Fitting a nanobody to the helices of a MerR-type domain

A protein surface that mixes oily and charged side chains poses a double problem. A binder must cover the nonpolar groups to shield them from water, yet any charge it buries along the way needs a new partner. The target here, an HTH merR-type domain-containing protein from Cyanophyceae, presents such a surface on a mostly helical site. All structures and binding outcomes described here are computational predictions, not measurements.

The target sequence is: MAPQVIQANGHTLQELAWRLSTVRRKRVPIRTLRWWIEQLHMEPNEYGLYDDSDLALLISLVLFLKRCRSVAKFKTLLLQELETHAP

The starting nanobody is: EVQLQASGGGFVQPGGSLRLSCAASGYDLSDLSVGWFRQAPGKEREFVSAISGSGSSTTYYADSVKGRFTISRDNSKNTVYLQMNSLRAEDTATYYCAPALYLRGYFFSLGFEYWGQGTQVTVSS

Backbone model:
Amino acid sequence: MAPQVIQANGHTLQELAWRLSTVRRKRVPIRTLRWWIEQLHMEPNEYGLYDDSDLALLISLVLFLKRCRSVAKFKTLLLQELETHAP
Amino acid sequence: EVQLQASGGGFVQPGGSLRLSCAASGYDLSDLSVGWFRQAPGKEREFVSAISGSGSSTTYYADSVKGRFTISRDNSKNTVYLQMNSLRAEDTATYYCAPALYLRGYFFSLGFEYWGQGTQVTVSS
């Protein structure tokens, strides 16, 4: 059993939800966060943690949603950006 | 309101220096990768520099600025800095800070219109 105070690299869902709630200025329920993660095809590491790149992406989504309430449109913009810079 | 506010721009002669600041309010930058991006009129926005939010605080630079610009973070002030030395005319642009995303070998960000106004840097004789 891992020690109670092991410092793992990354963020838990609860930590992500808390940080995203601050950015949103409104609570982000865990179920909403899980749905966003599914829509963006984000995967945690083997310890169930998400990295800083994952957090940055979710912050971008939260701010985008303040102006355009469509996760699908955000996904489209992300895919277009990645396609423009595909190797 | 949560913002990443870029400031510190201005007019400077070639060879001069400026320090830009990216201050966050309502959010802790210590765990977030933050990037500087710039856009000159009529050109695409381009990556300048980034600093990782991991415990290492690893820094990254576009080839065009390496050796002249230095990115740093002061977590006690919740601020990221870009020290720009040996400025050239081609550095003239509006500079923005935003969460840095890294995929497929390059840095980018999305939602730039929501990060507040950038700060103008003008390098001219």

Numbering runs sequentially along each chain rather than by an antibody scheme. Every swap is made in the binder, and each variant is built from and compared with the current lead, initially the starting nanobody.

The first variant changes glycine 53 to histidine in CDR2, and phenylalanine 108 to aspartate and tyrosine 114 to phenylalanine in CDR3. Gly53 grazes the target's Asp52, Phe108 rests on its Leu78, Glu81 and Leu82, and Tyr114 lies against its Phe64 and Arg67. Adding these swaps is predicted to make binding much weaker. No reliable pose emerges. A carboxylate placed beside leucines and a glutamate is a plausible cause, though it is not tested alone.

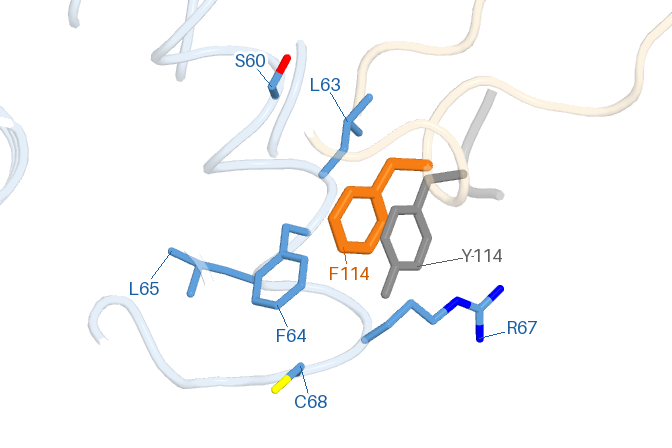
Tyrosine 114 to phenylalanine, overlaid on the earlier pose near the target's Leu63, Phe64 and Arg67, with the old side chain gray, the new one orange and target residues blue. The close-ups each come from a single predicted structure, whose polar contacts are dashed; the discussion ignores those that don't recur across predictions.

Next comes leucine 110 to isoleucine in CDR3, where the leucine touches the target's Phe74, Leu78 and Glu81. Against the current lead, this variant is predicted to bind more tightly, and it takes over. Ile110 keeps those neighbors and also reaches the target's Leu77. Branching closer to the backbone probably suits the shape of this nonpolar patch.

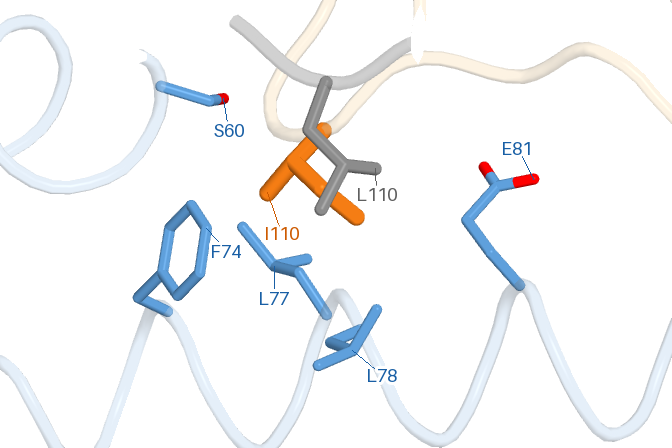
Leucine 110 to isoleucine among the target's Phe74, Leu77, Leu78 and Glu81.

Another variant combines serine 33 to aspartate in CDR1 with tyrosine 102 to arginine and leucine 103 to arginine in CDR3. Of the old residues, only Leu103 has a steady contact, with the target's Leu82. The binder bearing these swaps outperforms the current lead in the calculation, and all are carried forward. Arg103 still lies on Leu82, while Asp33 and Arg102 just brush the target's Ala56 and Ser53, respectively. Arginine's hydrocarbon stem can apparently stand in for leucine, but the source of the gain is unclear.

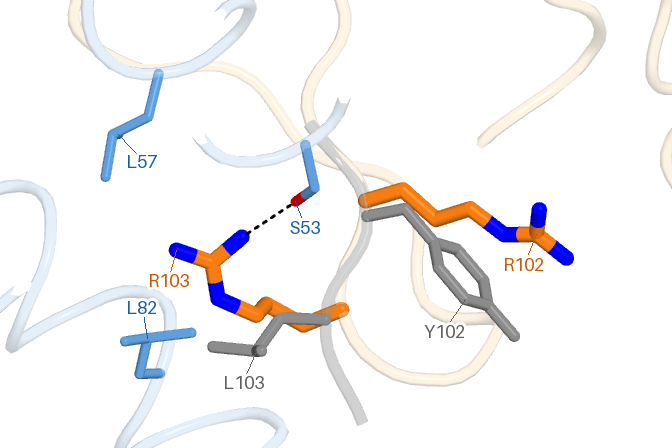
Tyrosine 102 to arginine and leucine 103 to arginine beside the target's Ser53, Leu57 and Leu82.

Now take leucine 32 to aspartate, arginine 103 to lysine and serine 109 to threonine. Leu32, in CDR1, sits on the target's Leu63, Arg103 on its Leu82, and Ser109 at the edge of its Glu81. These swaps are expected to weaken binding. Lys103 and Thr109 keep their predecessors' contacts, but Asp32 only skims the target's Ile59 and Leu63. Trading a nonpolar contact for a charge likely outweighs the salt bridges gained elsewhere.

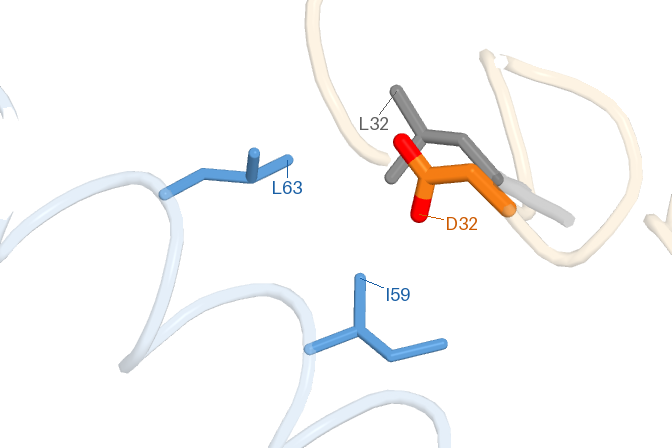
Leucine 32 to aspartate near the target's Ile59 and Leu63.

The following variant carries aspartate 31 to valine, serine 54 to histidine and proline 99 to tyrosine. Asp31 forms a salt bridge with the target's Arg19, Ser54 has no lasting contact, and Pro99 in CDR3 grazes the target's Ser60. Set against the current lead, the variant is expected to bind far more weakly. It has no dependable pose, perhaps because the salt bridge is gone or because tyrosine disturbs the base of the loop.

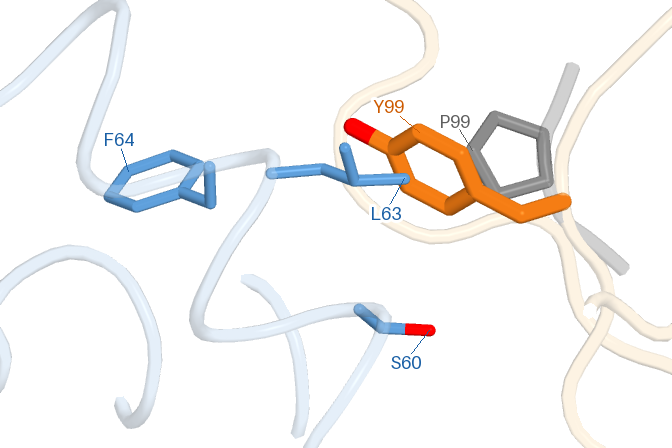
Proline 99 to tyrosine near the target's Ser60, Leu63 and Phe64.

Consider aspartate 28 to threonine, tyrosine 106 to leucine and isoleucine 110 to valine. Asp28 brushes the target's Arg25, Tyr106 hydrogen bonds to its Glu81 and His85, and Ile110 spans its Phe64, Phe74, Leu77, Leu78 and Glu81. The modelled binder performs about like the current lead, which stays. Thr28 makes no steady contact, Leu106 rests on His85 without the hydrogen bonds, and Val110 retains Phe74, Leu77 and Leu78. Those bonds may be dispensable, or offset by a new salt bridge from the binder's Arg45 to Glu81.

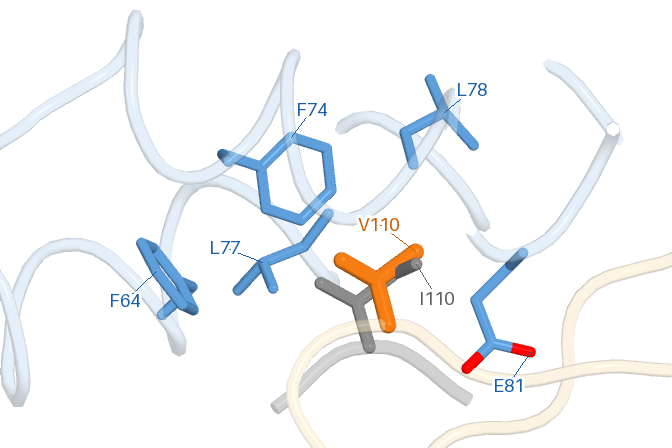
Isoleucine 110 to valine with the target's Phe64, Phe74, Leu77, Leu78 and Glu81.

A further variant has aspartate 31 to glutamate, arginine 103 to threonine and arginine 104 to isoleucine. The old residues meet the target's Arg19, Leu82 and Pro87, respectively. Making these swaps should, by the model, loosen binding. Glu31 preserves the salt bridge and adds the target's Val23, but Thr103 and Ile104 both lose touch with the target. The shorter side chains probably lack the reach of the arginines.

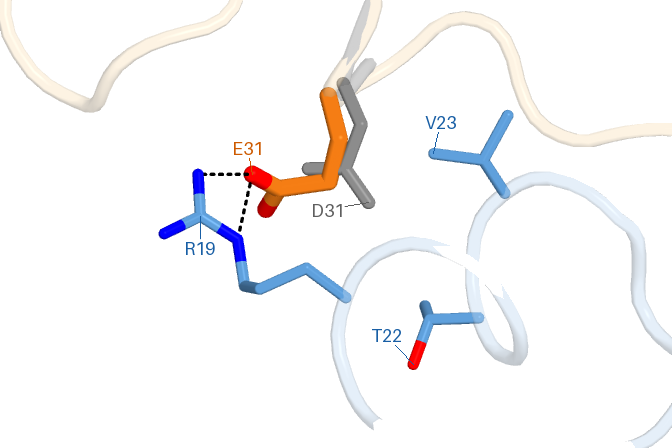
Aspartate 31 to glutamate beside the target's Arg19, Thr22 and Val23.

Within CDR3, the next swaps are leucine 101 to phenylalanine, phenylalanine 108 to leucine and phenylalanine 112 to glutamate. Leu101 lies on the target's Ala56, Leu57 and Ser60, Phe108 covers its Leu78, Glu81 and Leu82, and Phe112 has no steady partner. Compared with the current lead, the variant is predicted to bind more tightly and replaces it. Phe101 extends to Leu78, Leu108 settles against the target's Glu81, His85 and Ala86, and Glu112 stays unengaged. The binder's Arg103 and Arg45 also gain salt bridges to the target's Asp54 and Glu81, respectively. Moving the aromatic ring may let the whole loop seat better, although no single swap can claim the gain.

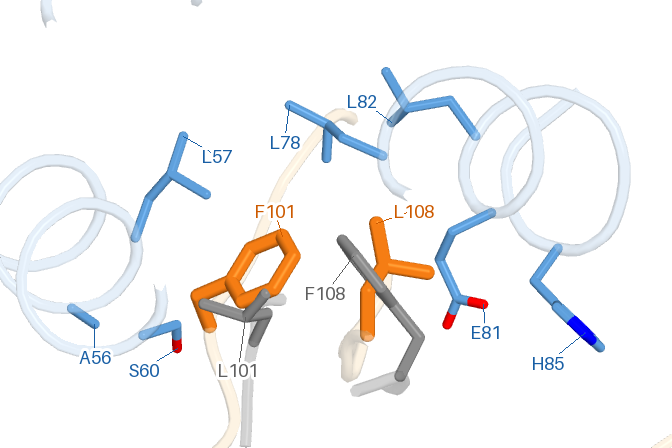
Leucine 101 to phenylalanine and phenylalanine 108 to leucine, with the target's Ala56, Leu57, Leu78, Glu81 and His85.

Glycine 53 to serine, phenylalanine 107 to tryptophan and glutamate 113 to glycine all alter residues with no lasting target contact. The binder bearing them is computed to outperform the current lead, so they are kept. The new residues make no steady contact either, and the interface offers no explanation.

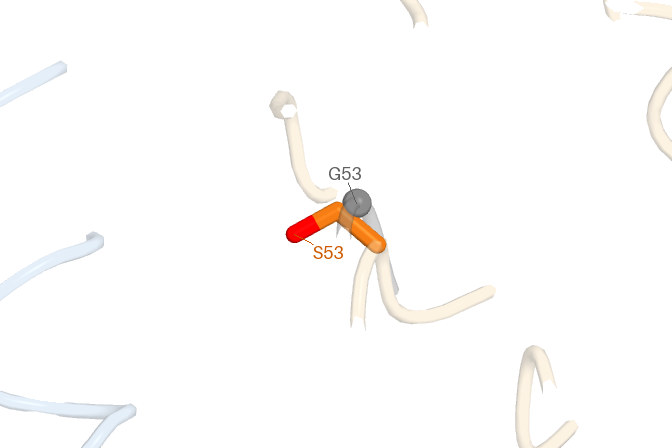
Glycine 53 to serine, with no target residue close enough to draw.

Another combination is phenylalanine 101 to histidine, leucine 108 to phenylalanine and isoleucine 110 to methionine. Phe101 and Ile110 flank the target's Leu78, while Leu108 touches its Glu81, His85 and Ala86. These swaps are expected to make binding much weaker. No trustworthy pose is found. Since earlier leads accommodate Phe108, suspicion falls more on the polar histidine and the flexible methionine.

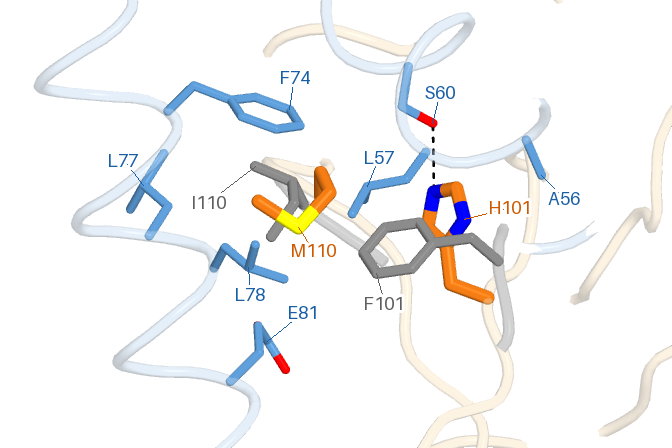
Phenylalanine 101 to histidine and isoleucine 110 to methionine near the target's Ala56, Leu57, Phe74 and Leu78.

Isoleucine 110 to valine is now made alone, at a position touching the target's Phe64, Phe74, Leu77 and Leu78. The variant and the current lead are predicted to bind about equally, and isoleucine stays. Valine gives up only Phe64, which suggests that a compact branched residue covering the rest is enough.

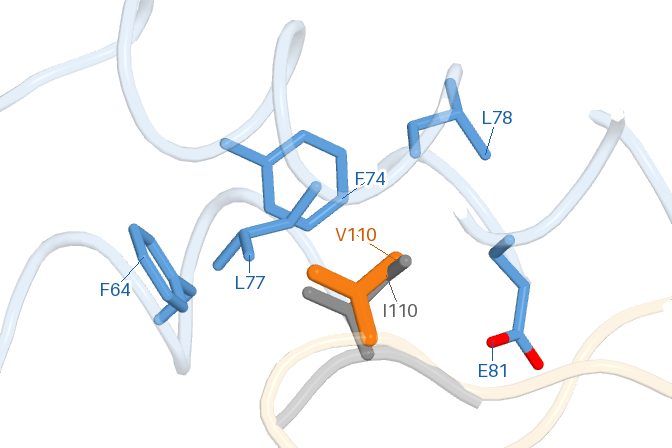
Isoleucine 110 to valine beside the target's Phe64, Phe74, Leu77 and Leu78.

The next variant joins aspartate 33 to tyrosine, arginine 104 to isoleucine and leucine 108 to alanine. Asp33 skims the target's Ala56, Arg104 lies on its Leu82 and Ala86 and hydrogen bonds to the Ala86 backbone, and Leu108 meets its Glu81, His85 and Ala86. In the model, this binder falls far short of the current lead. Tyr33 bonds to the target's Asp52 and covers its Leu55, Ala56 and Ile59, but Ile104 loses the backbone bond and Ala108 retains only Glu81. The added contacts apparently cannot repay the looser hold near the target's C-terminus.

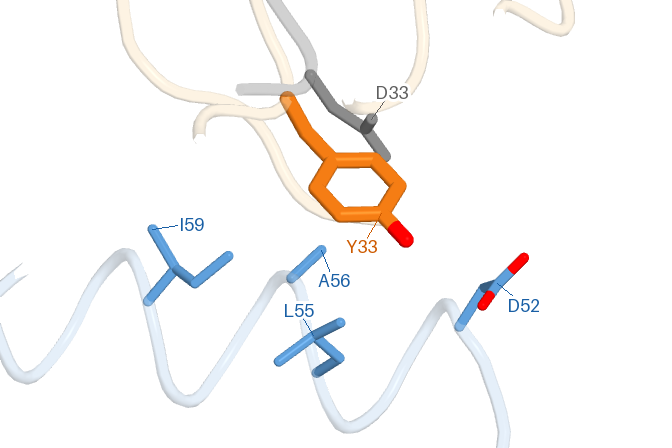
Aspartate 33 to tyrosine against the target's Asp52, Leu55, Ala56 and Ile59.

Now proline 99 to tyrosine and phenylalanine 101 to tyrosine accompany isoleucine 110 to valine. Pro99 brushes the target's Ser60 and Leu63, Phe101 covers its Ala56, Leu57, Ser60 and Leu78, and Ile110 occupies the patch around its Phe74. Together the swaps are predicted to weaken binding greatly. Tyr99 spreads along the target helix from Ala56 to Leu63, Tyr101 loses Ser60, and Val110 loses Phe64. Valine alone is neutral, so the tyrosines are the likely cause, through crowding at 99 or a hydroxyl among leucines at 101.

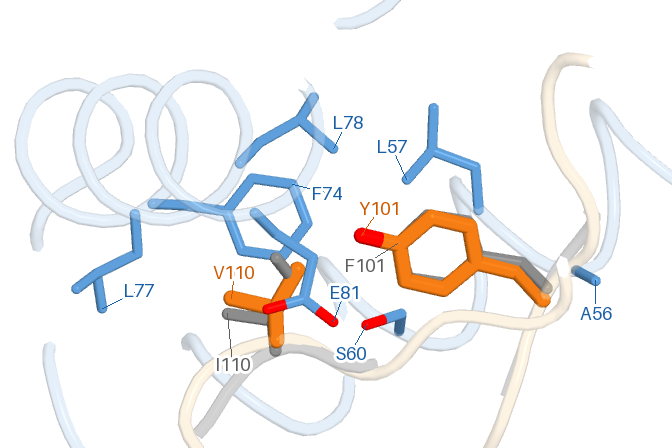
Phenylalanine 101 to tyrosine and isoleucine 110 to valine near the target's Ala56, Leu57, Phe74 and Leu78.

Take next tyrosine 27 to serine, alanine 100 to glycine and arginine 102 to asparagine. Tyr27, in CDR1, rests on the target's Val23 and Leu63, Ala100 grazes its Ala56 and Ser60, and the backbone of Arg102 hydrogen bonds to its Ser53. Relative to the current lead, the variant is expected to bind more weakly. Ser27 loses contact, Gly100 touches as lightly as alanine, and Asn102 lacks the bond. Uncovering the nonpolar Val23 and Leu63 probably contributes.

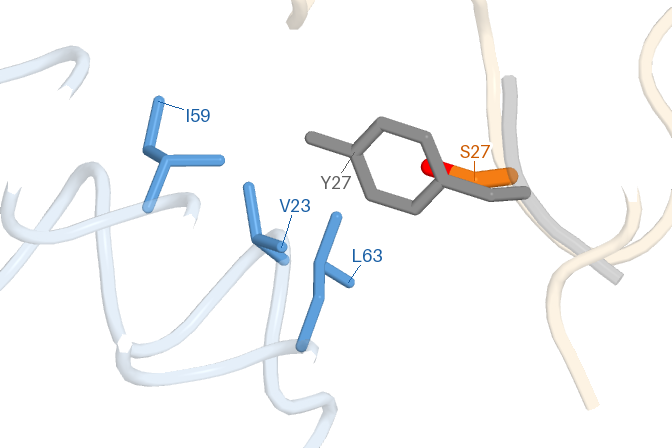
Tyrosine 27 to serine near the target's Val23, Ile59 and Leu63.

A different set is serine 109 to lysine, isoleucine 110 to tryptophan and glutamate 112 to arginine. Ser109 bonds through its backbone to the target's Glu81, Ile110 sits in the Phe74 patch, and Glu112 lies near the like charge of Glu81. The binder bearing these swaps is computed to do far worse than the current lead. It finds no reliable pose. Positive charges might suit Glu81, but tryptophan is probably too bulky for position 110.

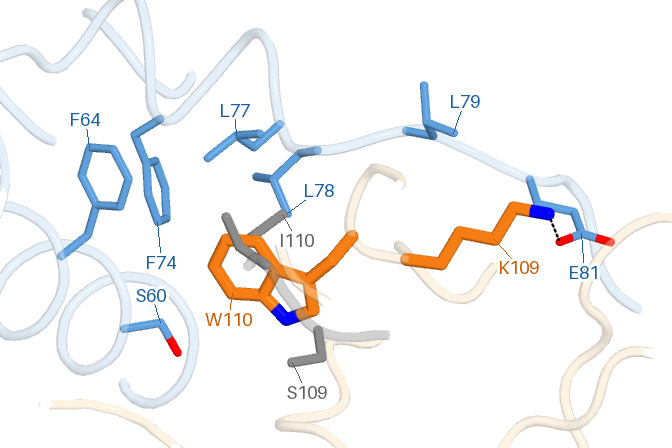
Serine 109 to lysine and isoleucine 110 to tryptophan near the target's Phe64, Phe74, Leu78 and Glu81.

Another variant carries tyrosine 27 to arginine, leucine 108 to isoleucine and isoleucine 110 to proline. The old residues cover, respectively, the target's Val23 and Leu63, its Glu81, His85 and Ala86, and the Phe74 patch. These swaps should make the modelled binding much weaker. The pose is again uncertain. Proline may distort CDR3, and arginine brings charge to a nonpolar spot, but their effects cannot be separated.

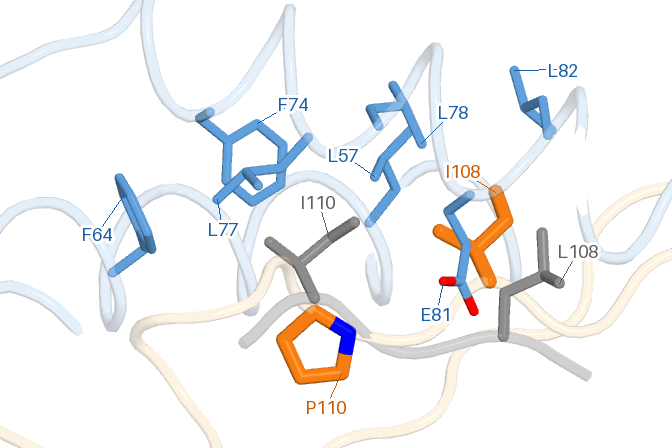
Leucine 108 to isoleucine and isoleucine 110 to proline, overlaid on the earlier pose near the target's Phe74, Leu78, Glu81 and Leu82.

The best design overall is the lead that acquires Ser53, Trp107 and Gly113, while retaining Asp33, Phe101, Arg102, Arg103, Leu108, Ile110 and Glu112. It has a confidently modelled interface and is predicted to bind far better than the starting nanobody.

Its sequence is: EVQLQASGGGFVQPGGSLRLSCAASGYDLSDLDVGWFRQAPGKEREFVSAISSSGSSTTYYADSVKGRFTISRDNSKNTVYLQMNSLRAEDTATYYCAPAFRRRGYWLSIGEGYWGQGTQVTVSS

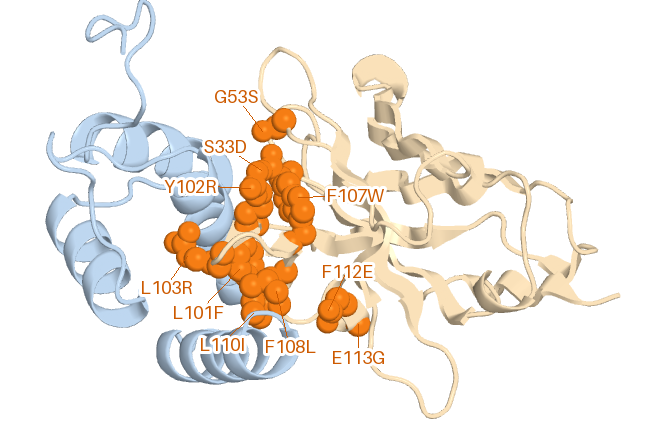
The final complex, with the target pale blue, the binder pale orange and side chains that differ from the start as orange spheres.

The predictions favor a binder that covers this target's nonpolar patches with closely fitting side chains, mostly from CDR3. Position 110 is best served by isoleucine or valine against the target's Phe74, Leu77 and Leu78, the preference most directly tested. Phenylalanine at 101 suits the target's Leu57 and Leu78, and leucine at 108 suits its His85 and Ala86. The binder's Tyr27, Tyr114 and Trp115 extend the cover over the target's Val23, Leu63, Phe64 and Arg67. At the rim, the models favor long arginines at 103 and 104, which lie on the target's Leu82 while reaching its Asp54 and Ala86 backbone, and Arg45 paired with its Glu81.

The choices to avoid rest on combined swaps and are less certain: tyrosine at 99, polar rings at 101, tryptophan, methionine or proline at 110, aspartate at 32 or 108, alanine at 108, shorter residues at 103 and 104, and loss of the ring at 27. Extra contacts alone do not ensure tighter predicted binding.